The target is a YncE family protein from Mycolicibacterium hassiacum.

Target sequence: MLVSISPDEEYFYLLRAGFAVEMATIDDGEPILGIIVPGAIPGALAAGPSGHVAYALSGEEQALYRLDFDNRTRDSLQLGVAPRRVVATDNYVFVGHDTQLSVVDVRSWTVISTLPLAAGTRDMALSADGSYLYVAGHQVVQVFSVADLVARVETEVAV

Starting minibinder sequence: SLSDIDLDDYSEEELEEIMERAKEFKRQVAEKIKEARENGEKKKTYPFDEDEYPGYSGDLEFQVYLLVFAKKYGLIIDN

Predicted starting complex, target first:
Amino acid sequence: MLVSISPDEEYFYLLRAGFAVEMATIDDGEPILGIIVPGAIPGALAAGPSGHVAYALSGEEQALYRLDFDNRTRDSLQLGVAPRRVVATDNYVFVGHDTQLSVVDVRSWTVISTLPLAAGTRDMALSADGSYLYVAGHQVVQVFSVADLVARVETEVAV
Amino acid sequence: SLSDIDLDDYSEEELEEIMERAKEFKRQVAEKIKEARENGEKKKTYPFDEDEYPGYSGDLEFQVYLLVFAKKYGLIIDN
Repeated sequence: MLVSISPDEEYFYLLRAGFAVEMATIDDGEPILGIIVPGAIPGALAAGPSGHVAYALSGEEQALYRLDFDNRTRDSLQLGVAPRRVVATDNYVFVGHDTQLSVVDVRSWTVISTLPLAAGTRDMALSADGSYLYVAGHQVVQVFSVADLVARVETEVAV
Repeated sequence: SLSDIDLDDYSEEELEEIMERAKEFKRQVAEKIKEARENGEKKKTYPFDEDEYPGYSGDLEFQVYLLVFAKKYGLIIDN
């Protein structure tokens, strides 16, 4: 079971694999809201760095979900390829798959780039300052500079 | 699936017990987070062992809880 902490440290998000993400208070566990994620993938939950937003993955729909607990909204983004893990920054969401990494622009809500992965995704993490992305696969950890990932995307879009 | 569940199959007492178990589970999760913080173990993400927290008795009870909670708080459900 996976629990993530909201950036204001007042709430937690609880992933219920196959079904939903719930938000509750850390103070006394009071339930606030549950948002359905059809076929929610075990171990795939990321708290956004601001507000009360969480990201989850649907294996059933091969989709990324953005869950806004303040506005009570749910947005899905079709990925077309089975996702495994997710991490988020203010401006980007990174989704690890079996053979690729998807870069999602939060503002446009689109996949803006994909990069190959050598060993799939068993887990993902950002460095403490968000400068590096670690993708743990089968017996290999790949390290990406976040700045390099997004700089390539910005150059591509300007053309 | 949530569409397979009919709340009329449950007595008022059964629904109340399911709701209370779900709330108790979240209280236990909240306590574990606070204990970790008091011990200087502040993290953004915690894995929790379900065997240590028997507040849910399976996926069916959780789905019943979501339907009751949806009626009270207006959950987004995509059939």

All structures and effects on binding described here are computed predictions, and none has been tested by experiment.

## Candidate 1

What happens when the starting binder takes K23E, A30E and K43P?

It becomes far less likely to bind, by the model, and the mutations are dropped. Originally, binder A30 rests against target I26, while K23 and K43 graze target P31 and I5. The candidate cannot be placed reliably on the target, so its contacts offer no explanation.

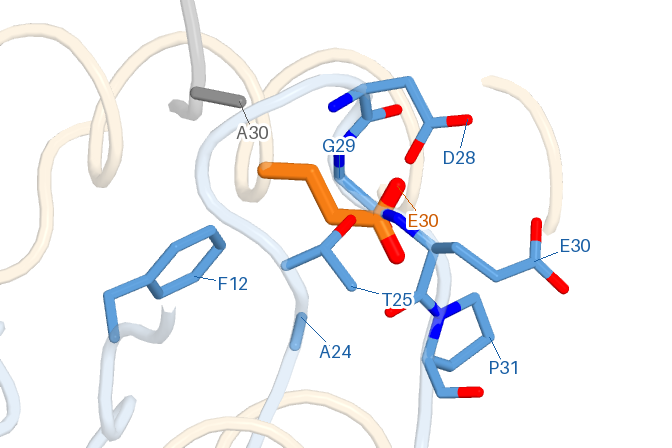
A30E is overlaid on the parent's pose near target D28, G29 and E30, with the old side chain gray, the new one orange and target residues blue. Only one of the repeated predictions is pictured each time, with dashes for its possible hydrogen bonds; the text goes by what most predictions agree on, which may be fewer bonds.

## Candidate 2

Do K34R and F62M change the prediction?

Hardly, and the parent sequence stays. Binder R34 keeps the lysine's hydrogen bond to the target backbone at D27 and adds one at I26. M62 touches only target R16, where phenylalanine also covered F19, A20 and E22. The gain and loss may cancel.

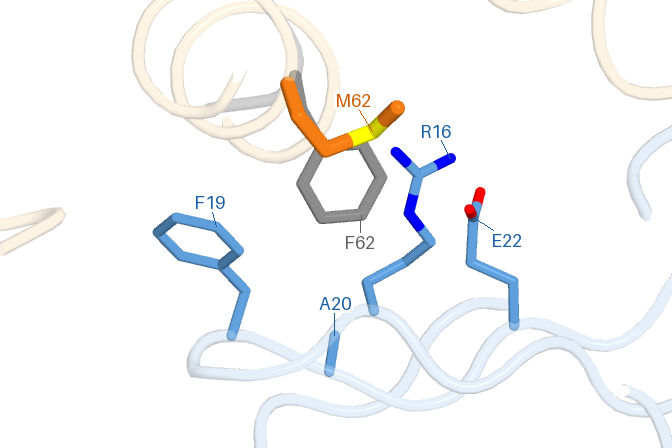
F62M is shown with target R16, F19, A20 and E22.

## Candidate 3

How does the binder fare with K34Q, P47R and F62Y?

It comes out far ahead in the prediction and becomes the parent sequence. Binder Y62 keeps a ring against target R16 and E22, and its hydroxyl adds a hydrogen bond to E22. Q34 bonds to the target backbone at I26 as well as D27. R47 lies against target L2, whereas proline only brushed M1. Any of the three could contribute, although similar backbone bonds from R34 brought no net gain in candidate 2.

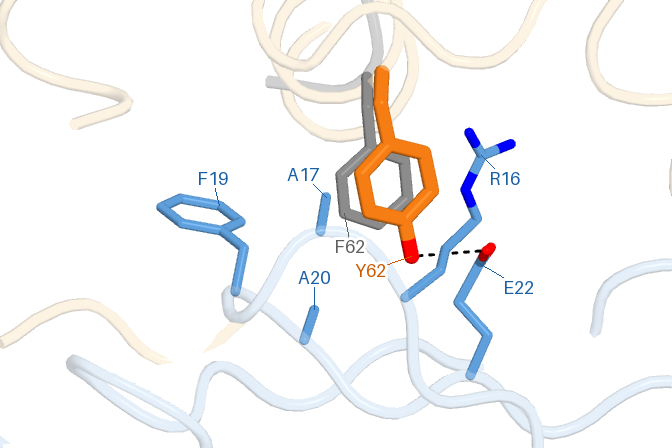
F62Y is shown with target R16, F19 and E22.

## Candidate 4

What comes of Q63M and L75A?

The modelled interface improves, and both mutations are carried forward. In the binder's second helix, M63 meets target F19 as glutamine did, plausibly giving that ring a more hydrophobic partner. Binder loop position 75 only skims target L33 and G34 before and after. Elsewhere, binder D59 gains a salt bridge with target R16, so the benefit may be partly indirect.

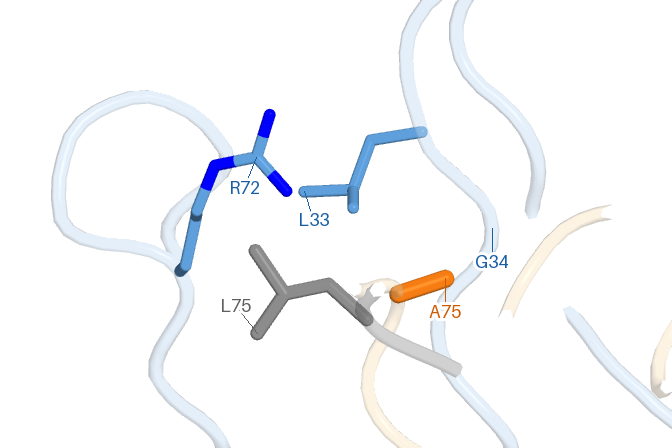
L75A appears beside target L33, G34 and R72.

## Candidate 5

What is the effect of G55P with Y62Q?

The pair is computed to be unfavorable and is not kept. Binder Q62 still touches target R16 and F19 but lacks the tyrosine's hydrogen bond to E22, and the bridge from binder D59 to target R16 disappears. Loop position 55 has no lasting target contact either way, though proline could restrict the binder's backbone.

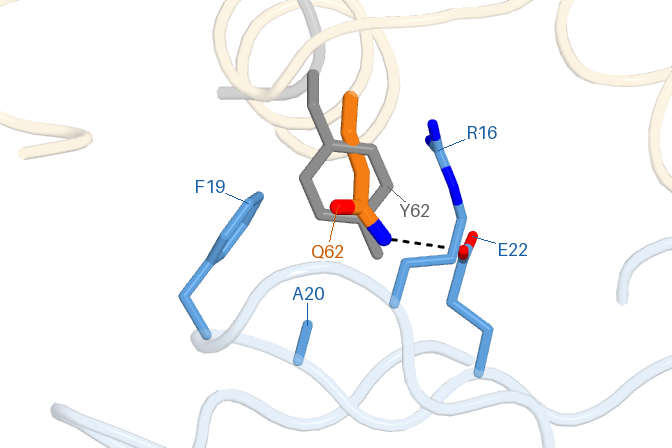
Y62Q is shown among target R16, F19, A20 and E22.

## Candidate 6

Where do R37K and Y62K leave the design?

They leave it far behind in the prediction, and both are discarded. Binder K62 gives up the tyrosine's contacts with target F19 and E22 and brings a positive charge close to R16, which probably repels it. K37 forms a salt bridge with target E9, which the arginine only grazed, but binder K42 and D59 lose their bridges.

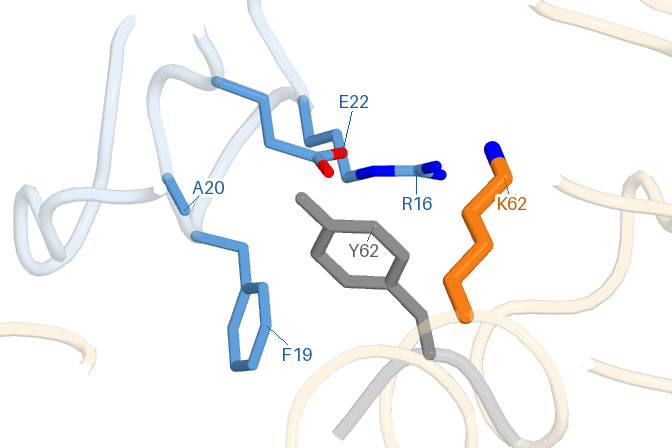
Y62K is shown with target R16, F19, A20 and E22.

## Candidate 7

How does the interface respond to A30F and K42L?

It deteriorates sharply in the model, so the parent sequence stands. Binder F30 spreads across the target loop from I26 to G29, touching more than alanine did, but nearby binder K26 loses its close fit with target E22, G29 and P31, which suggests crowding. L42 replaces a salt bridge to target E9 with nonpolar contact at I5 and E9.

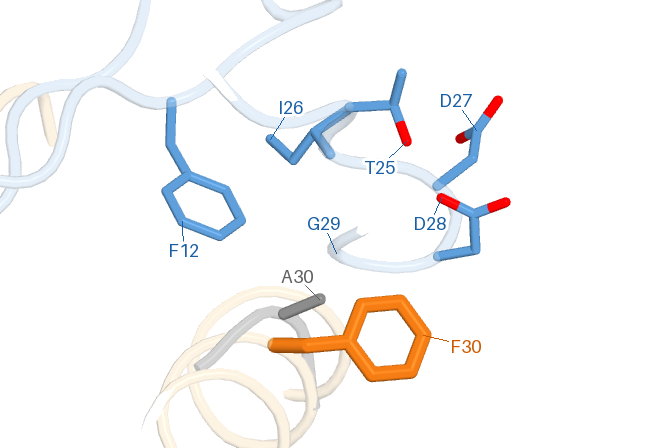
A30F appears beside target I26, D27, D28 and G29.

## Candidate 8

Do the conservative mutations K26R and I77V matter?

Yes, the candidate is less likely to bind, by the model, and is set aside. Binder R26 hydrogen bonds to the backbone of target G29 but lacks the lysine's salt bridge with E22. The shorter V77 scarcely reaches target I36, which isoleucine sat against. Either loss could be responsible.

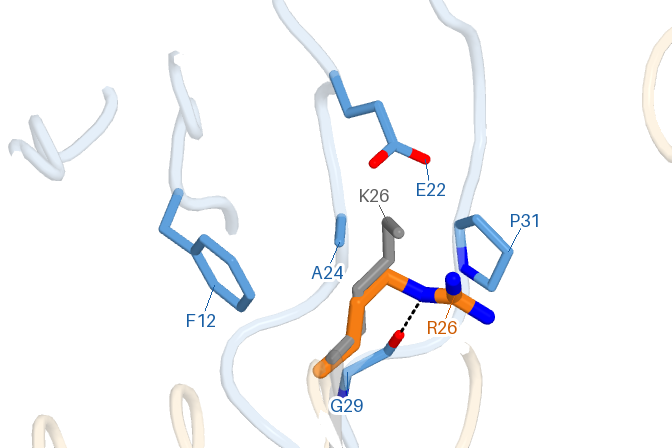
K26R is shown with target E22, G29 and P31.

## Candidate 9

What about K26D together with A30M?

This pair comes out behind in the prediction and is dropped. Binder D26 finds a salt bridge with target R16, but it sets a negative charge near E22, the lysine's former partner, and binder D59 loses its own bridge to R16. M30 adds target G29 to the alanine's contacts, without evident compensation.

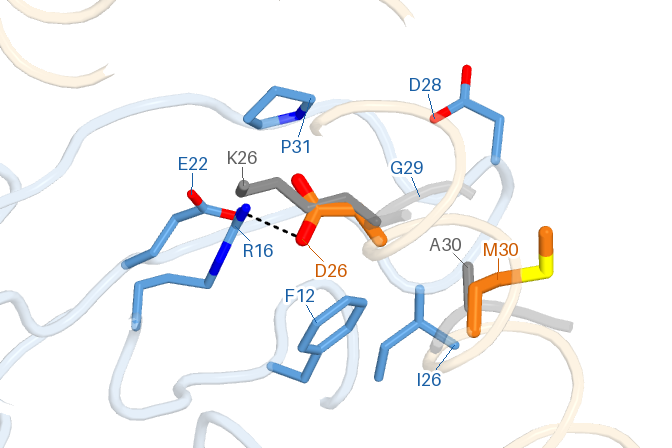
K26D and A30M are shown with target R16, E22, I26 and G29.

## Candidate 10

What do T45W and F48W do in the binder's strand?

They leave the prediction about level, and neither is adopted here. Binder W45 leans on target S4 but loses the threonine's hydrogen bond to it and its contact with L2. W48 preserves the phenylalanine's backbone bond to target M1 and its contacts with M1 and V3. Both sites appear to have room for a large ring.

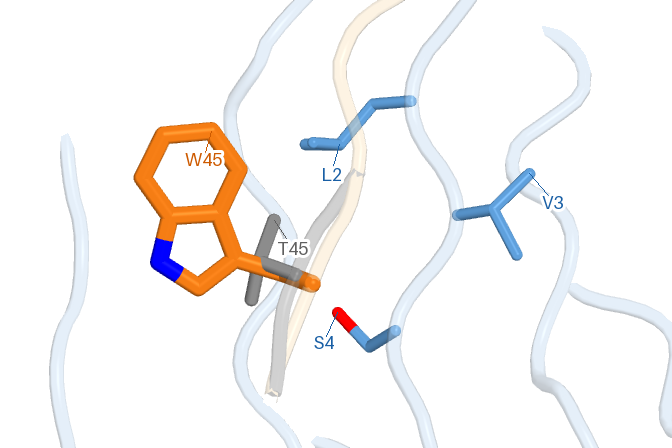
T45W appears alongside target L2, V3 and S4.

## Candidate 11

How do V29W and A75R compare with the parent sequence?

They are computed to be strongly unfavorable and go no further. In the parent, binder V29 nestles against target M1 and F12, and A75 lies at the fringe of L33, G34 and R72. No dependable bound arrangement emerges for the candidate, so crowding by tryptophan or repulsion from target R72 remains a guess.

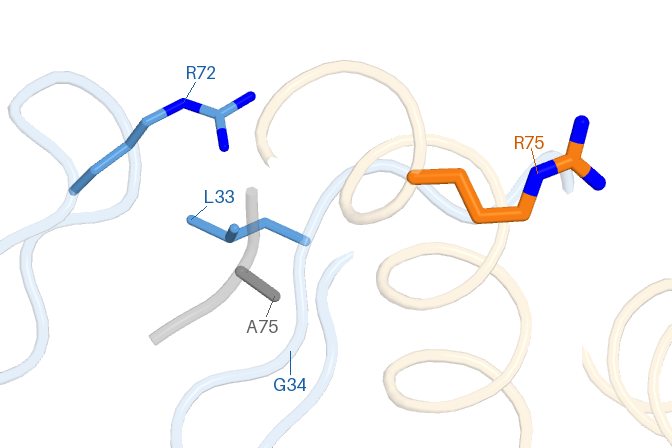
A75R is overlaid on the parent's pose near target L33, G34 and R72.

## Candidate 12

What follows from R37M, Y62V and F69Y?

The modelled interface deteriorates greatly, and the parent sequence is retained. Binder V62 keeps contact with target R16 and F19 but loses the hydrogen bond to E22, while binder D59 again loses its bridge. Y69 gains hydrogen bonds to the target backbone at P31 and I32 while leaving L33, and M37 settles against target E9. The losses around position 62 may outweigh these additions.

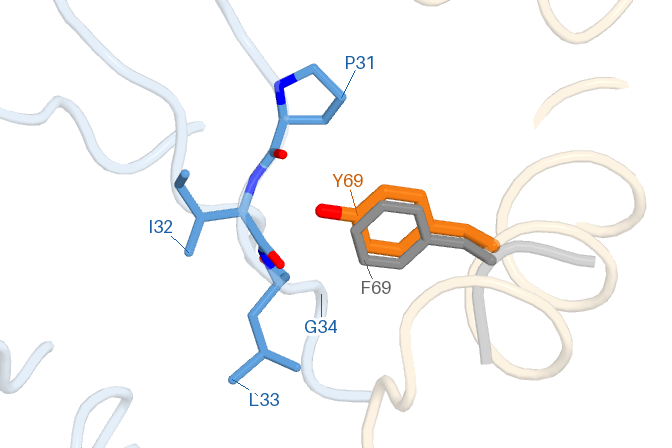
F69Y is shown with target P31, I32, L33 and G34.

## Candidate 13

Does pairing K42R with F69W make a difference?

The candidate is about as likely to bind as its parent, by the model, and is not taken up. Binder R42 maintains the lysine's salt bridge with target E9. W69 stays on target P31 and L33, trading I32 for E22 and G34. Preserving the charge and the aromatic character seems sufficient here.

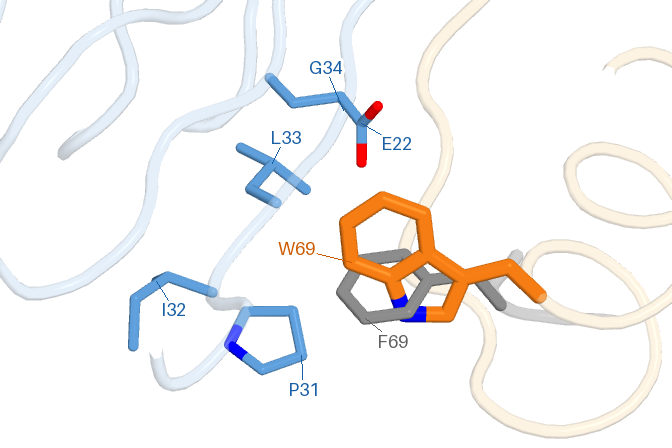
F69W appears with target E22, P31, L33 and G34.

## Candidate 14

How do K26S and R27W play out in the binder's first helix?

They are computed to be unfavorable and are left out. Binder S26 bonds to the backbone of target G29 but forfeits the salt bridge to E22. W27, replacing an arginine with little contact, touches target G29 and hydrogen bonds to E30. The missing E22 bridge is a plausible cause, though binder T45 and D59 also lose polar contacts.

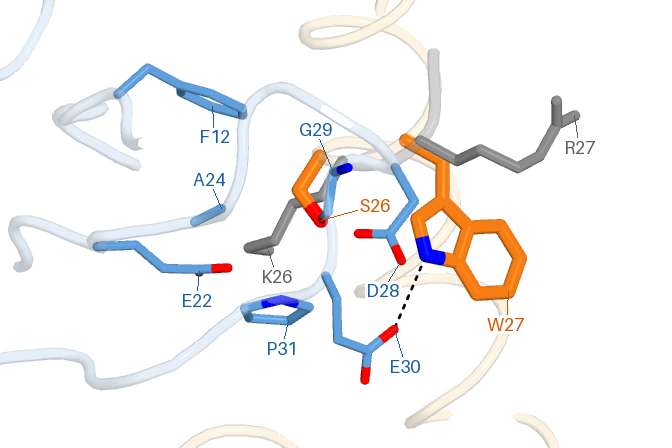
K26S and R27W are shown with target E22, G29, E30 and P31.

## Candidate 15

What happens when F48W is combined with N79Q?

The candidate comes out ahead in the prediction and becomes the parent sequence. Binder W48 keeps the backbone bond and contact with target M1 but leaves V3, which binder V29 now touches. Q79 just reaches target R74, where asparagine had no stable contact. Binder I33 gains contact with target I26, and R37 a salt bridge with target E9. The same gains at V29, I33 and R37 accompany the level result of candidate 10, so the contacts do not fully explain this one.

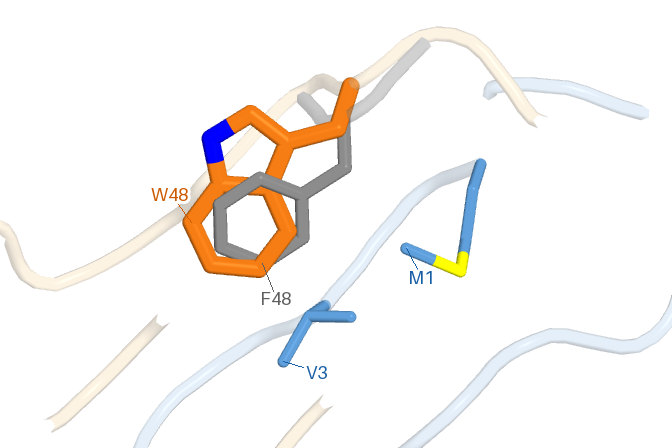
F48W is shown beside target M1 and V3.

## Candidate 16

What is the result of A30I and K44F?

Binding becomes much less likely, by the model, and neither mutation is kept. Binder F44 rests on target I5 but loses the backbone hydrogen bond that K44 made there, perhaps fraying the strand pairing. I30 touches target I26 and D28 as alanine did, yet binder K26 loses its close fit with target E22 and P31, echoing candidate 7.

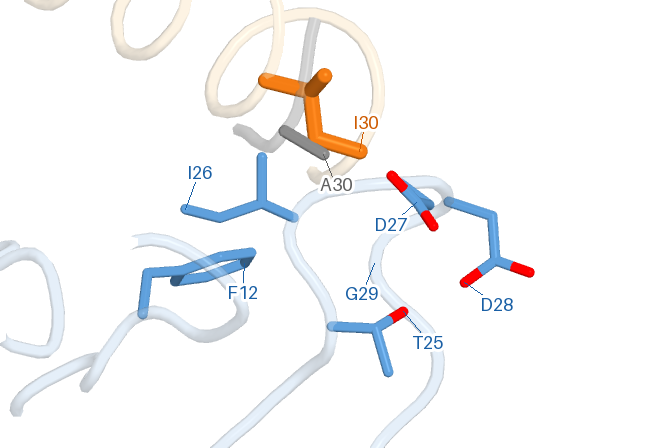
A30I appears near target I26, D27, D28 and G29.

## Candidate 17

How does the design do with T45N and Y62K?

It falls far behind in the prediction, leaving the parent sequence unchanged. Binder N45 preserves the hydrogen bond to target S4. K62 touches only target F19, abandoning R16 and E22, and binder Y56 and S57 lose hydrogen bonds to R16. Together with candidate 6, this points to Y62K as the likelier cause.

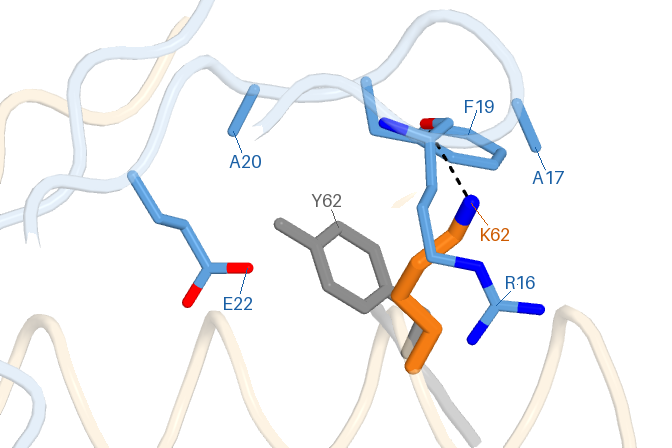
Y62K is shown among target R16, A17, F19 and E22.

## The final design

The best design overall is candidate 15, which carries K34Q, P47R, F48W, F62Y, Q63M, L75A and N79Q. By the model, it is far more likely to bind than the starting binder, and its interface is predicted with confidence.

Final sequence: SLSDIDLDDYSEEELEEIMERAKEFKRQVAEKIQEARENGEKKKTYRWDEDEYPGYSGDLEYMVYLLVFAKKYGAIIDQ

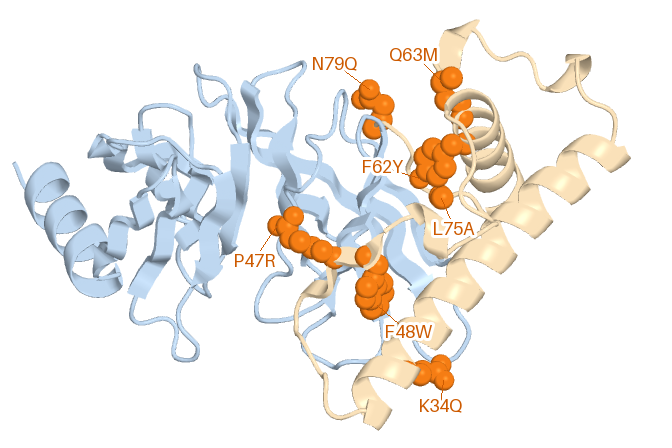
The whole final complex shows the target in pale blue and the binder in pale orange, with side chains that differ from the start as orange spheres.

## What does this target want from a binder?

Mutations always came in groups, so preferences at single positions are inferences. Around target R16, F19 and E22, the predictions favor tyrosine at binder position 62, combining a ring with a hydrogen bond to E22, and lysine at 26 for a salt bridge to the same glutamate. Binder Y65 also bonds to E22, while Y56, S57 and D59 engage target R16 and M63 covers target F19.

Along the target's first strand, the predictions favor intact backbone pairing from binder positions 44, 46 and 48, with an aromatic ring at 48. Binder F25, V29 and I33 supply hydrophobic contact nearby. The favored designs also have a small alanine at 30, a hydrogen bond donor at 34, a positive charge at 42 facing target E9, and an aromatic side chain at 69 over target P31.

The predictions argue against enlarging binder A30, replacing K26 even with arginine, or putting lysine, glutamine or valine at 62. Added contacts elsewhere do not rescue the modelled interface when a bond to target E22 is lost.